The target is the phage head-tail joining protein from Rosistilla.

Target sequence: MKSKRRIGRLRHRVTIKRRSIEYDEVGQVTETYTDVKTVAAAIDTYGGKNLAQQGVADASLIVTIRHLAGLTPYDLLACRGETLYIGAIIDPDPDHPRRWLEVYCSKEPFENVED

Starting antibody Fv, with heavy (HC) and light (LC) chains each numbered sequentially: VH: DVQLQESGPSLVKPSQTLSLTCSVTGDLSLISGVSWIRKFPGNRLEYMGYVDDHDDAEYNPSLKSRISITRDTSKNQYYLDLNSVTTEDTATYYCANYFLDYWGQGTLVTVSA VL: DIVLTQSPATLSVTPGNSVSLSCRASQSVDIFLHWYQQKSHESPRLLIKYASERVSGIPSRFRGRGRGTRFRLSINSVETEDFGMYFCQQSDDPPYTFGGGTKLEIK

A model of the two together, with the target as the first chain:
């Protein structure tokens, strides 16, 4: 199978940005992002039908990287000056876990559900 | 910016194990894994293998029975071990990042009795 | 293993003239073909990645083209600092092999 899940075919450089929340003396929240790591990635643009089947209907991109621990939907991905927002993080192969991640992303922040 | 630097012996006897270290300094986010490449006399380059940030390694089949590439994350070091060397393993050895856009300076290793 | 065949083995040129170096792959590597320059006593220097993408800081006189099995590196108006070895390398299927190189030398 010729897939994006080959290390030599990961042609993009994607930086993981980790959110930190700080509280000041009066309880005010300060949010910052720091660069954690830059990894090789493949990036695919998908239509909504395929992404809805994965439960991430608002995502428009799938970023494929080697498996790494600690990535959460609160992290951001940066690529070529653009910010990619994380909707879901999937380990795509149940027979070979912890080898790859498929990260379902959007170029726009995911909308919050109002009460 | 990131710097890689190879270190280890410059002379190894036949049948011994060649052991080299790649030390990485600077912006570690540029690394993504380390490859080892060697250049033989006569300007032939051979990709030897790599180890990634998950400790997964992939080796050139021509070396598979003799090669090991590992890392120590606490020291930001990567290691090449090549067993049972012969004079045909005389070469300049390089470490490089995954994208092969950052290379060490290279270290010449001579295998001689 | 994917074999990369570079031609010619040696290319003699007068500075100011343009040249084209060839790399042929034994099977398709799509766009996953890269070009390196290596001068005497230096490490390889990445010039072109993914067939045609010039690395930051590489002069515009260097141009890569190709897809699949046939690739070329062009150098328009060769300068004296351009002389040395040129290698292609594929990253499509391991092991990530190099071509045998083309020596660019002064005529």
């Amino acid at each position: 199978m010729k897939s994006k899940r080959r290390i030599g075919r990961l042609r993009h450089r994607v930086t993981i940005k980790r959110r930190s929340i700080e509280y000041d003396e009066v309880g005010q929240v300060t949010e910052t992002y720091t660069d954690v790591k830059t990894v090789a990635a493949a990036i695919d643009t998908y239509g909504g039908k395929n992404l809805a089947q994965q439960g991430v209907a608002d995502a428009s991109l799938i970023v494929t990287i080697r498996h790494l621990a600690g990535l959460t939907p609160y992290d951001l991905l940066a690529c070529r000056g653009e910010t990619l927002y994380i909707g879901a993080i999937i380990d795509p192969d149940p027979d070979h876990p912890r080898r790859w991640l498929e990260v379902y992303c959007s170029k726009e922040p995911f909308e919050n559900v109002e009460d | 910016d990131v710097q890689l630097q190879e270190s280890g012996p410059s002379l190894v006897k036949p049948s011994q194990t060649l052991s080299l270290t790649c030390s990485v300094t600077g912006d570690l986010s540029l690394i993504s894994g380390v490859s080892w490449i060697r250049k033989f006399p006569g300007n032939r380059l051979e990709y030897m293998g790599y180890v990634d940030d998950h400790d997964d390694a992939e080796y050139n089949p021509s070396l598979k029975s003799r090669i090991s590439i590992t890392r120590d994350t606490s020291k930001n070091q990567y290691y090449l071990d090549l067993n049972s060397v012969t004079t045909e393993d005389t070469a300049t050895y390089y470490c490089a990042n995954y994208f092969l856009d950052y290379w060490g300076q290279g270290t010449l290793v001579t295998v001689s009795a | 293993d994917i074999v990369l065949t570079q031609s010619p083995a040696t290319l003699s040129v007068t500075p100011g003239n343009s040249v084209s170096l060839s790399c042929r792959a034994s099977q398709s590597v799509d766009i996953f073909l890269h070009w390196y320059q290596q001068k005497s006593h230096e490490s390889p220097r990445l010039l072109i990645k993914y067939a045609s993408e010039r690395v930051s800081g590489i002069p515009s006189r260097f141009r890569g083209r190709g897809r699949g099995t046939r690739f070329r590196l062009s150098i328009n108006s060769v300068e004296t600092e351009d002389f040395g070895m040129y290698f292609c390398q594929q990253s499509d299927d391991p092991p990530y092999t190099f071509g045998g190189g083309t020596k660019l030398e002064i005529k």

All structures and binding outcomes here are computational estimates, and none has been measured.

Problem: HC D56 forms salt bridges with target R66 and R99 and rests against R66. What would you anticipate for binding from HC D56->Y?

Solution: Essentially no predicted change, so the parent, meaning the best design so far, stays. Tyrosine lies against both arginines, and this packing may compensate for the lost salt bridges.

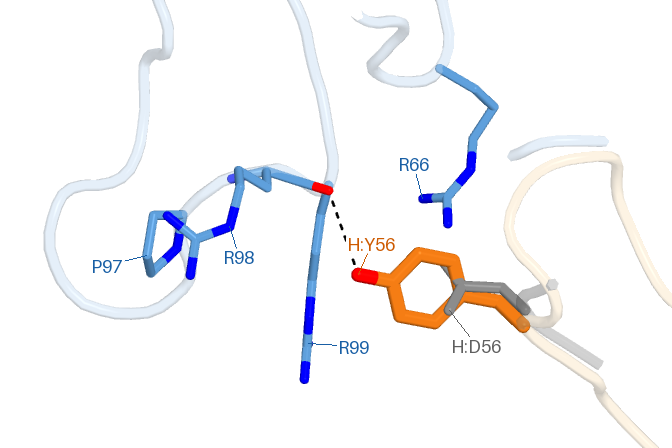
HC D56->Y is shown near target R66, P97, R98 and R99, with the old side chain gray, the new one orange and target residues blue. Each close-up shows one of several predicted models, with close polar atoms joined by dashes; some don't hold up in repeat predictions, and the text doesn't count them.

Problem: HC H54 hydrogen-bonds to the backbone of target R98. How does HC H54->L compare with the parent in predicted affinity?

Solution: It matches closely and is not kept. Leucine cannot make that bond but touches target H67 and R99, apparently an even trade.

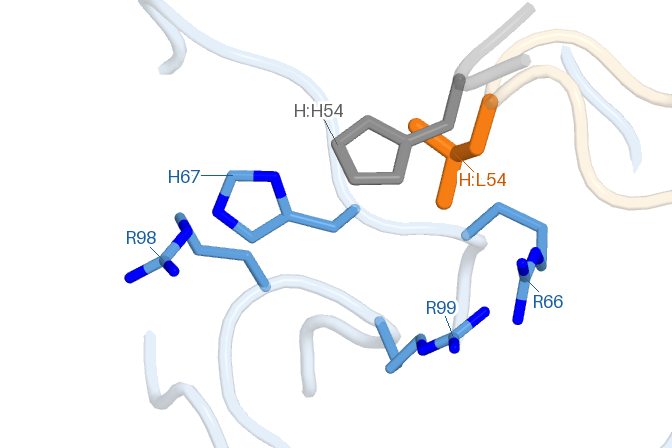
HC H54->L is shown with target R66, H67, R98 and R99.

Problem: HC D52 pairs with target R66, HC D53 with target K37, and HC D56 with target R66 and R99. Where does a mutant with HC D52->Q, D53->N and D56->S land relative to the parent?

Solution: Below it in the predictions, with no reliable pose. Neutralizing three acids that face basic residues probably removes an anchor, though their separate contributions are unknown.

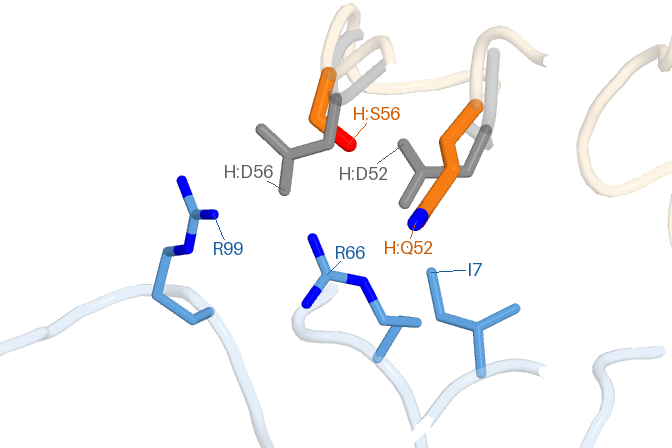
HC D52->Q and D56->S are overlaid on the parent's pose beside target I7, R66 and R99.

Problem: HC Y98 touches target I7 and A40 and hydrogen-bonds to the I7 backbone, while LC D30 grazes target R9. Is HC Y98->R with LC D30->W an upgrade?

Solution: Yes, a predicted upgrade, and it becomes the parent. The arginine still touches target A40 and bonds to the backbones of I7 and L10, while the tryptophan finds no lasting contact. The pose shifts: HC E58 gains a salt bridge with target R6 and HC Y50 a bond to the target I7 backbone, as some LC contacts with target G8, R9 and R11 disappear. Arginine's several hydrogen-bond donors may suit this exposed backbone, but neither change is tested alone.

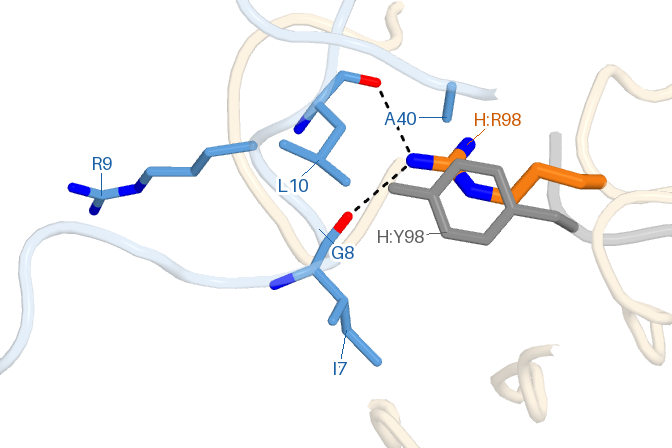
HC Y98->R is shown with target I7 through L10 and A40.

Problem: HC Y50 leans on target I7 and hydrogen-bonds to its backbone. What does HC Y50->F do to predicted affinity?

Solution: It raises it, and the change is carried forward. The ring loses its hydroxyl and that bond but contacts both target I7 and G8. Elsewhere, LC I31 reaches target R80, while HC R98 lets go of target L10 and A40. A fully nonpolar ring may fit better beside the target's isoleucine.

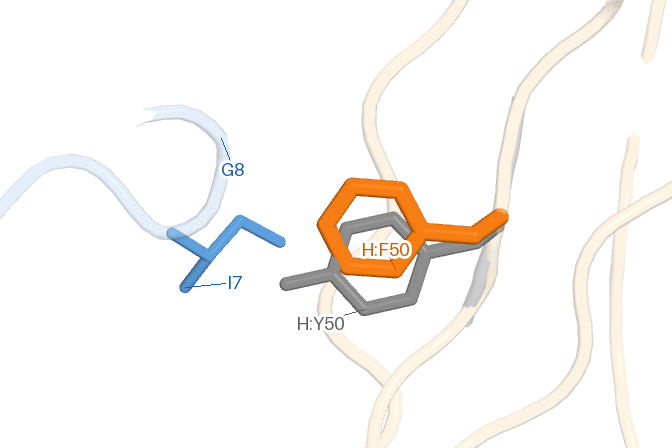
HC Y50->F is shown with target I7 and G8.

Problem: HC S29 touches target K37 and bonds backbone to backbone with T38. LC K49 lies near the like charge of target R13. LC Y50 bonds to the backbones of target R11 and R13 and rests against R13 and R80. What would you expect from HC S29->T with LC K49->R and Y50->T?

Solution: A predicted improvement, and all three changes enter the parent. HC T29 keeps the backbone bond and contacts target V36, while HC I31 gains a backbone hydrogen bond with target K37. LC R49 lies against target R13 despite their like charges, and LC T50 retains only target R80. Threonine's extra methyl may suit target V36, and arginines can stack, but the credit cannot be divided.

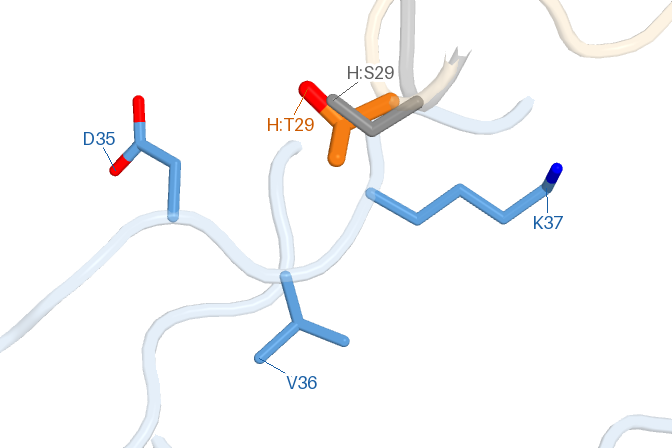
HC S29->T is shown with target D35, V36 and K37.

Problem: HC D101 only brushes target R13, LC F32 rests on target R11 and H12, and LC P94 lies against target R6, G8 and R9. How does HC D101->Q with LC F32->D and P94->H compare with the parent?

Solution: Its predicted affinity falls far short. HC Q101 has no stable contact, LC D32 forms a salt bridge with target R11, and LC H94 touches only target G8. The new bridge may not repay the lost packing, though removing the HC acid could also matter.

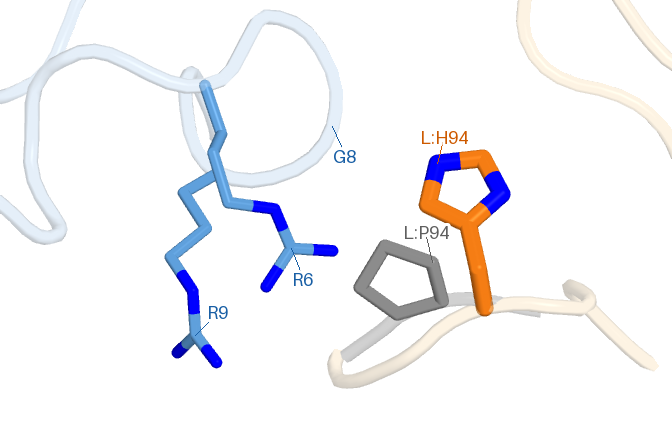
LC P94->H is shown with target R6, G8 and R9.

Problem: HC D101 makes only glancing contact with target R13. Where does HC D101->N alone land relative to the parent?

Solution: Far below it, as computed. The pose is different, and asparagine holds no consistent contact. The old contact does not explain so large a drop. Since the two side chains are similar in size, the charge may matter, perhaps by supporting the loop's shape.

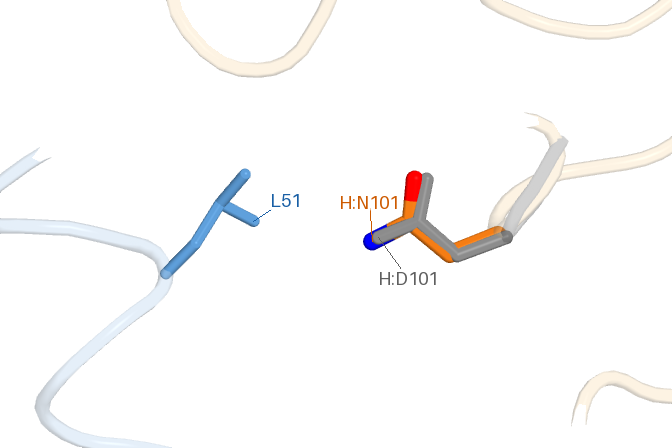
HC D101->N is shown with target L51, the parent overlaid on the mutant's pose.

Problem: HC D56 pairs with target R66 and R99, HC F99 nestles against target R13, T38, V39 and A40, and LC S91 grazes target R11. Is HC D56->P and F99->Y with LC S91->D an upgrade?

Solution: No, a large predicted downgrade. The antibody sits differently, with HC P56 disengaged, HC Y99 on target M1 and G47, and LC D91 bonded to the target M1 backbone. Proline may distort its loop, or the added hydroxyl may not fit the phenylalanine's site.

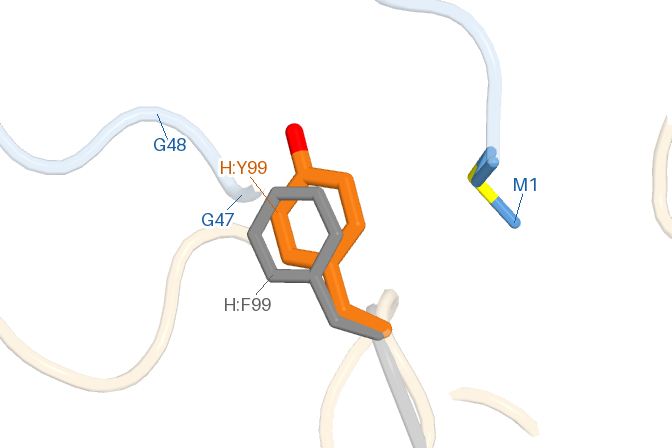
HC F99->Y is shown with target M1, G47 and G48, the parent overlaid on the mutant's pose.

Problem: HC D52 forms a salt bridge with target R66. What does HC D52->W do to predicted affinity?

Solution: It lowers it sharply, and no dependable pose emerges. Tryptophan removes the charge and adds considerable bulk, either of which could be responsible.

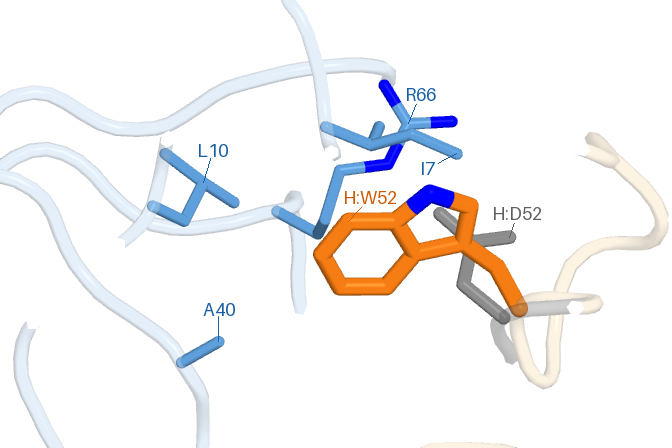
HC D52->W is overlaid on the parent's pose beside target I7, L10, A40 and R66.

Problem: HC S32 skims target K37 through A40, HC D52 pairs with target R66, and HC F99 covers target R13 and T38 through A40. What would you anticipate from HC S32->G, D52->P and F99->V?

Solution: A steep decline in predicted binding. In a different pose, HC G32 and P52 lack stable contacts, and HC V99 meets target M1. Losing the salt bridge and the ring together plausibly undermines the original fit.

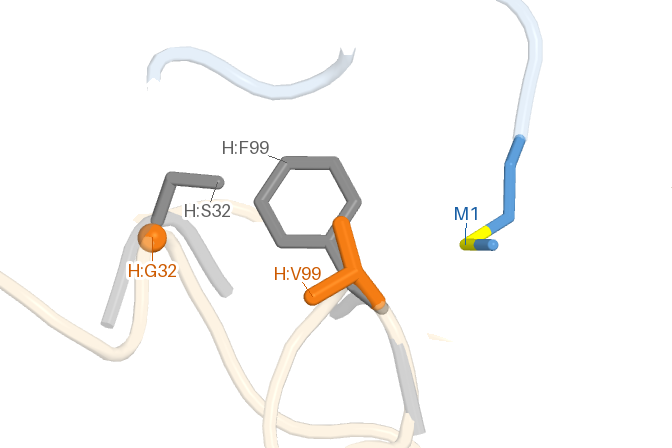
HC F99->V and S32->G are shown with target M1, the parent overlaid on the mutant's pose.

Problem: HC I31 hydrogen-bonds through its backbone to target K37. How does HC I31->R compare with the parent in modelled affinity?

Solution: It falls far short. The pose changes and the arginine finds no lasting partner. A backbone bond could in principle survive the change, so the cause may be repulsion near target K37 or an altered loop shape.

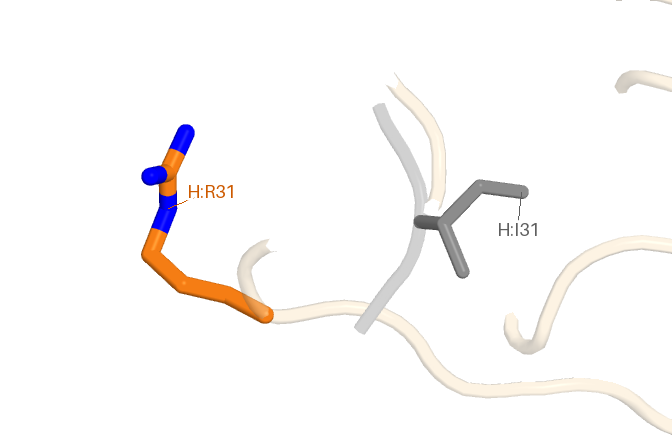
HC I31->R is shown with the parent overlaid on the mutant's pose and no target residue near enough to draw.

Problem: HC D56 bridges to target R66 and R99, HC F99 sits on target R13 and T38 through A40, and LC D93 pairs with target R9. Where does HC D56->N and F99->W with LC D93->Q land?

Solution: Far below the parent in the predictions. The antibody docks differently: HC N56 is unengaged, HC W99 touches target M1 and G47, and LC Q93 brushes target K2. The two lost acids and the larger ring are all possible causes.

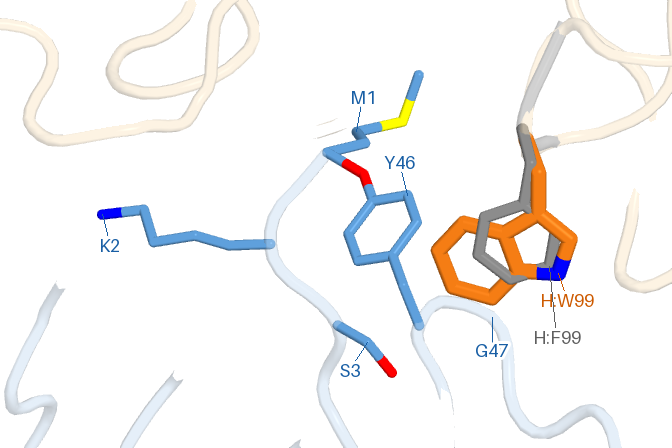
HC F99->W is shown with target M1, K2, S3, Y46 and G47, the parent overlaid on the mutant's pose.

Problem: HC F50 contacts target I7 and G8. LC S91 grazes target R11, while LC D92 lies against that arginine in a salt bridge. Is HC F50->I with LC S91->K and D92->N an upgrade?

Solution: No, a large predicted downgrade, without a trustworthy pose. Adding a positive charge and removing a negative one beside target R11 is a plausible cause, although the lost ring may contribute.

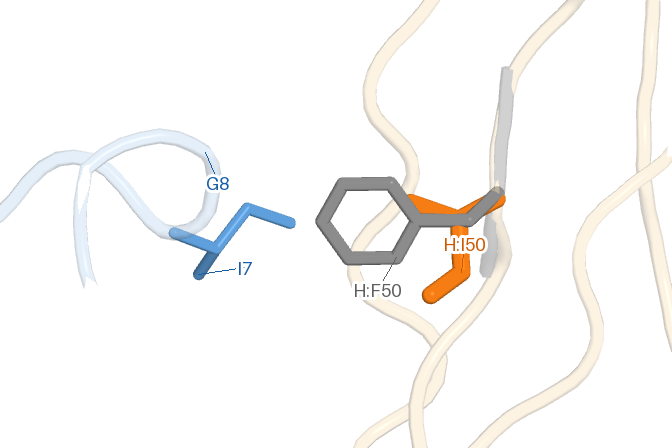
HC F50->I is overlaid on the parent's pose beside target I7 and G8.

Problem: HC F50 touches target I7 and G8, and LC P94 touches target R6, G8 and R9. HC H54 rests on target R66 and H67 and bonds to the H67 backbone. What do HC F50->L and H54->I with LC P94->L do to affinity?

Solution: Nothing meaningful; predicted affinity holds steady and the parent stays. HC L50 keeps target I7, HC I54 contacts target R66 and R99, and LC L94 bonds backbone to backbone with target G8. HC S32 also gains a bond to the target T38 backbone. The new contacts seem to balance those lost.

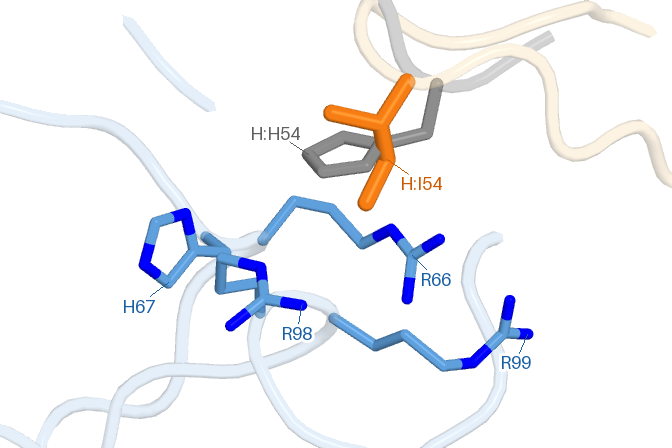
HC H54->I is shown with target R66, H67, R98 and R99.

Problem: HC T29 touches target V36 and shares a backbone bond with T38. HC D52 pairs with target R66, and LC D93 with target R9. What would you expect from HC T29->F and D52->T with LC D93->N?

Solution: A large predicted decline. In a different pose, HC F29 just reaches target N50, and the other two hold no stable contact. The lost salt bridges are a likely cause, perhaps with crowding from the ring.

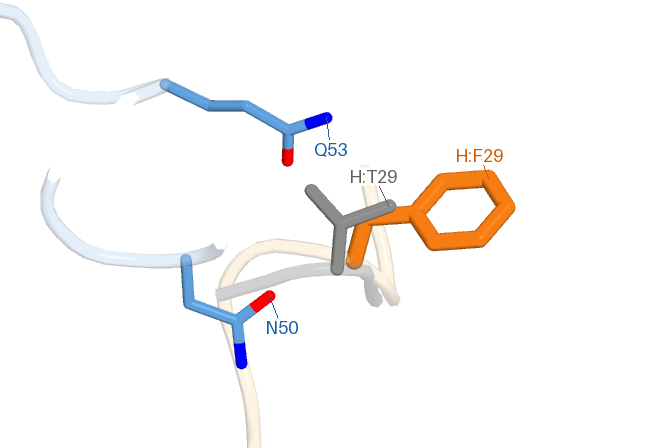
HC T29->F is shown with target N50 and Q53, the parent overlaid on the mutant's pose.

The best design overall carries HC S29->T, Y50->F and Y98->R with LC D30->W, K49->R and Y50->T. It is predicted to bind far better than the starting antibody, with moderate confidence in the modelled interface.

Final sequence: VH: DVQLQESGPSLVKPSQTLSLTCSVTGDLTLISGVSWIRKFPGNRLEYMGFVDDHDDAEYNPSLKSRISITRDTSKNQYYLDLNSVTTEDTATYYCANRFLDYWGQGTLVTVSA VL: DIVLTQSPATLSVTPGNSVSLSCRASQSVWIFLHWYQQKSHESPRLLIRTASERVSGIPSRFRGRGRGTRFRLSINSVETEDFGMYFCQQSDDPPYTFGGGTKLEIK

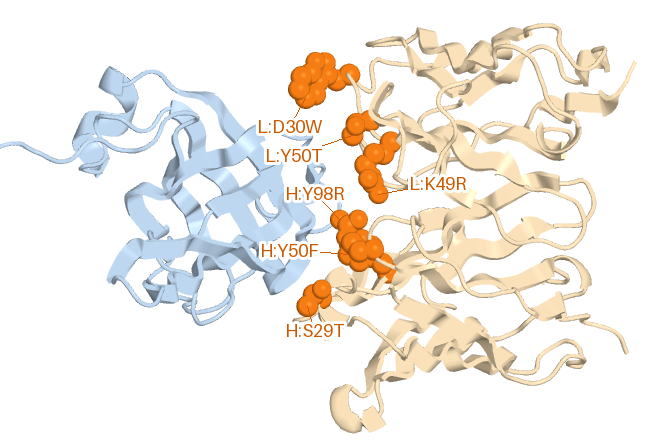
The final complex is shown with the target pale blue, the antibody pale orange and side chains that differ from the start as orange spheres.

Against this basic surface, the predictions favor well-placed acids: HC D52 facing target R66, HC D53 facing K37, HC E58 facing R6, LC D92 facing R11 and LC D93 facing R9. Of these, only HC D52 is changed alone, and every mutant replacing it fares worse. Placement seems to matter more than net charge, since HC D56 tolerates tyrosine in the starting design and one improved mutant adds an arginine while removing an acid.

Among those charges, the predictions favor a nonpolar side chain at HC 50 against target I7, and phenylalanine at HC 99 over target R13 and T38 through A40, though its replacements all come with other changes. The favored design also holds the target's backbone through HC T29, HC R98 and LC Y96, while HC 54 accepts histidine or an aliphatic residue. The predictions argue against stripping several acids at once, putting arginine at HC 31, or neutralizing HC D101, however slight its contact appears.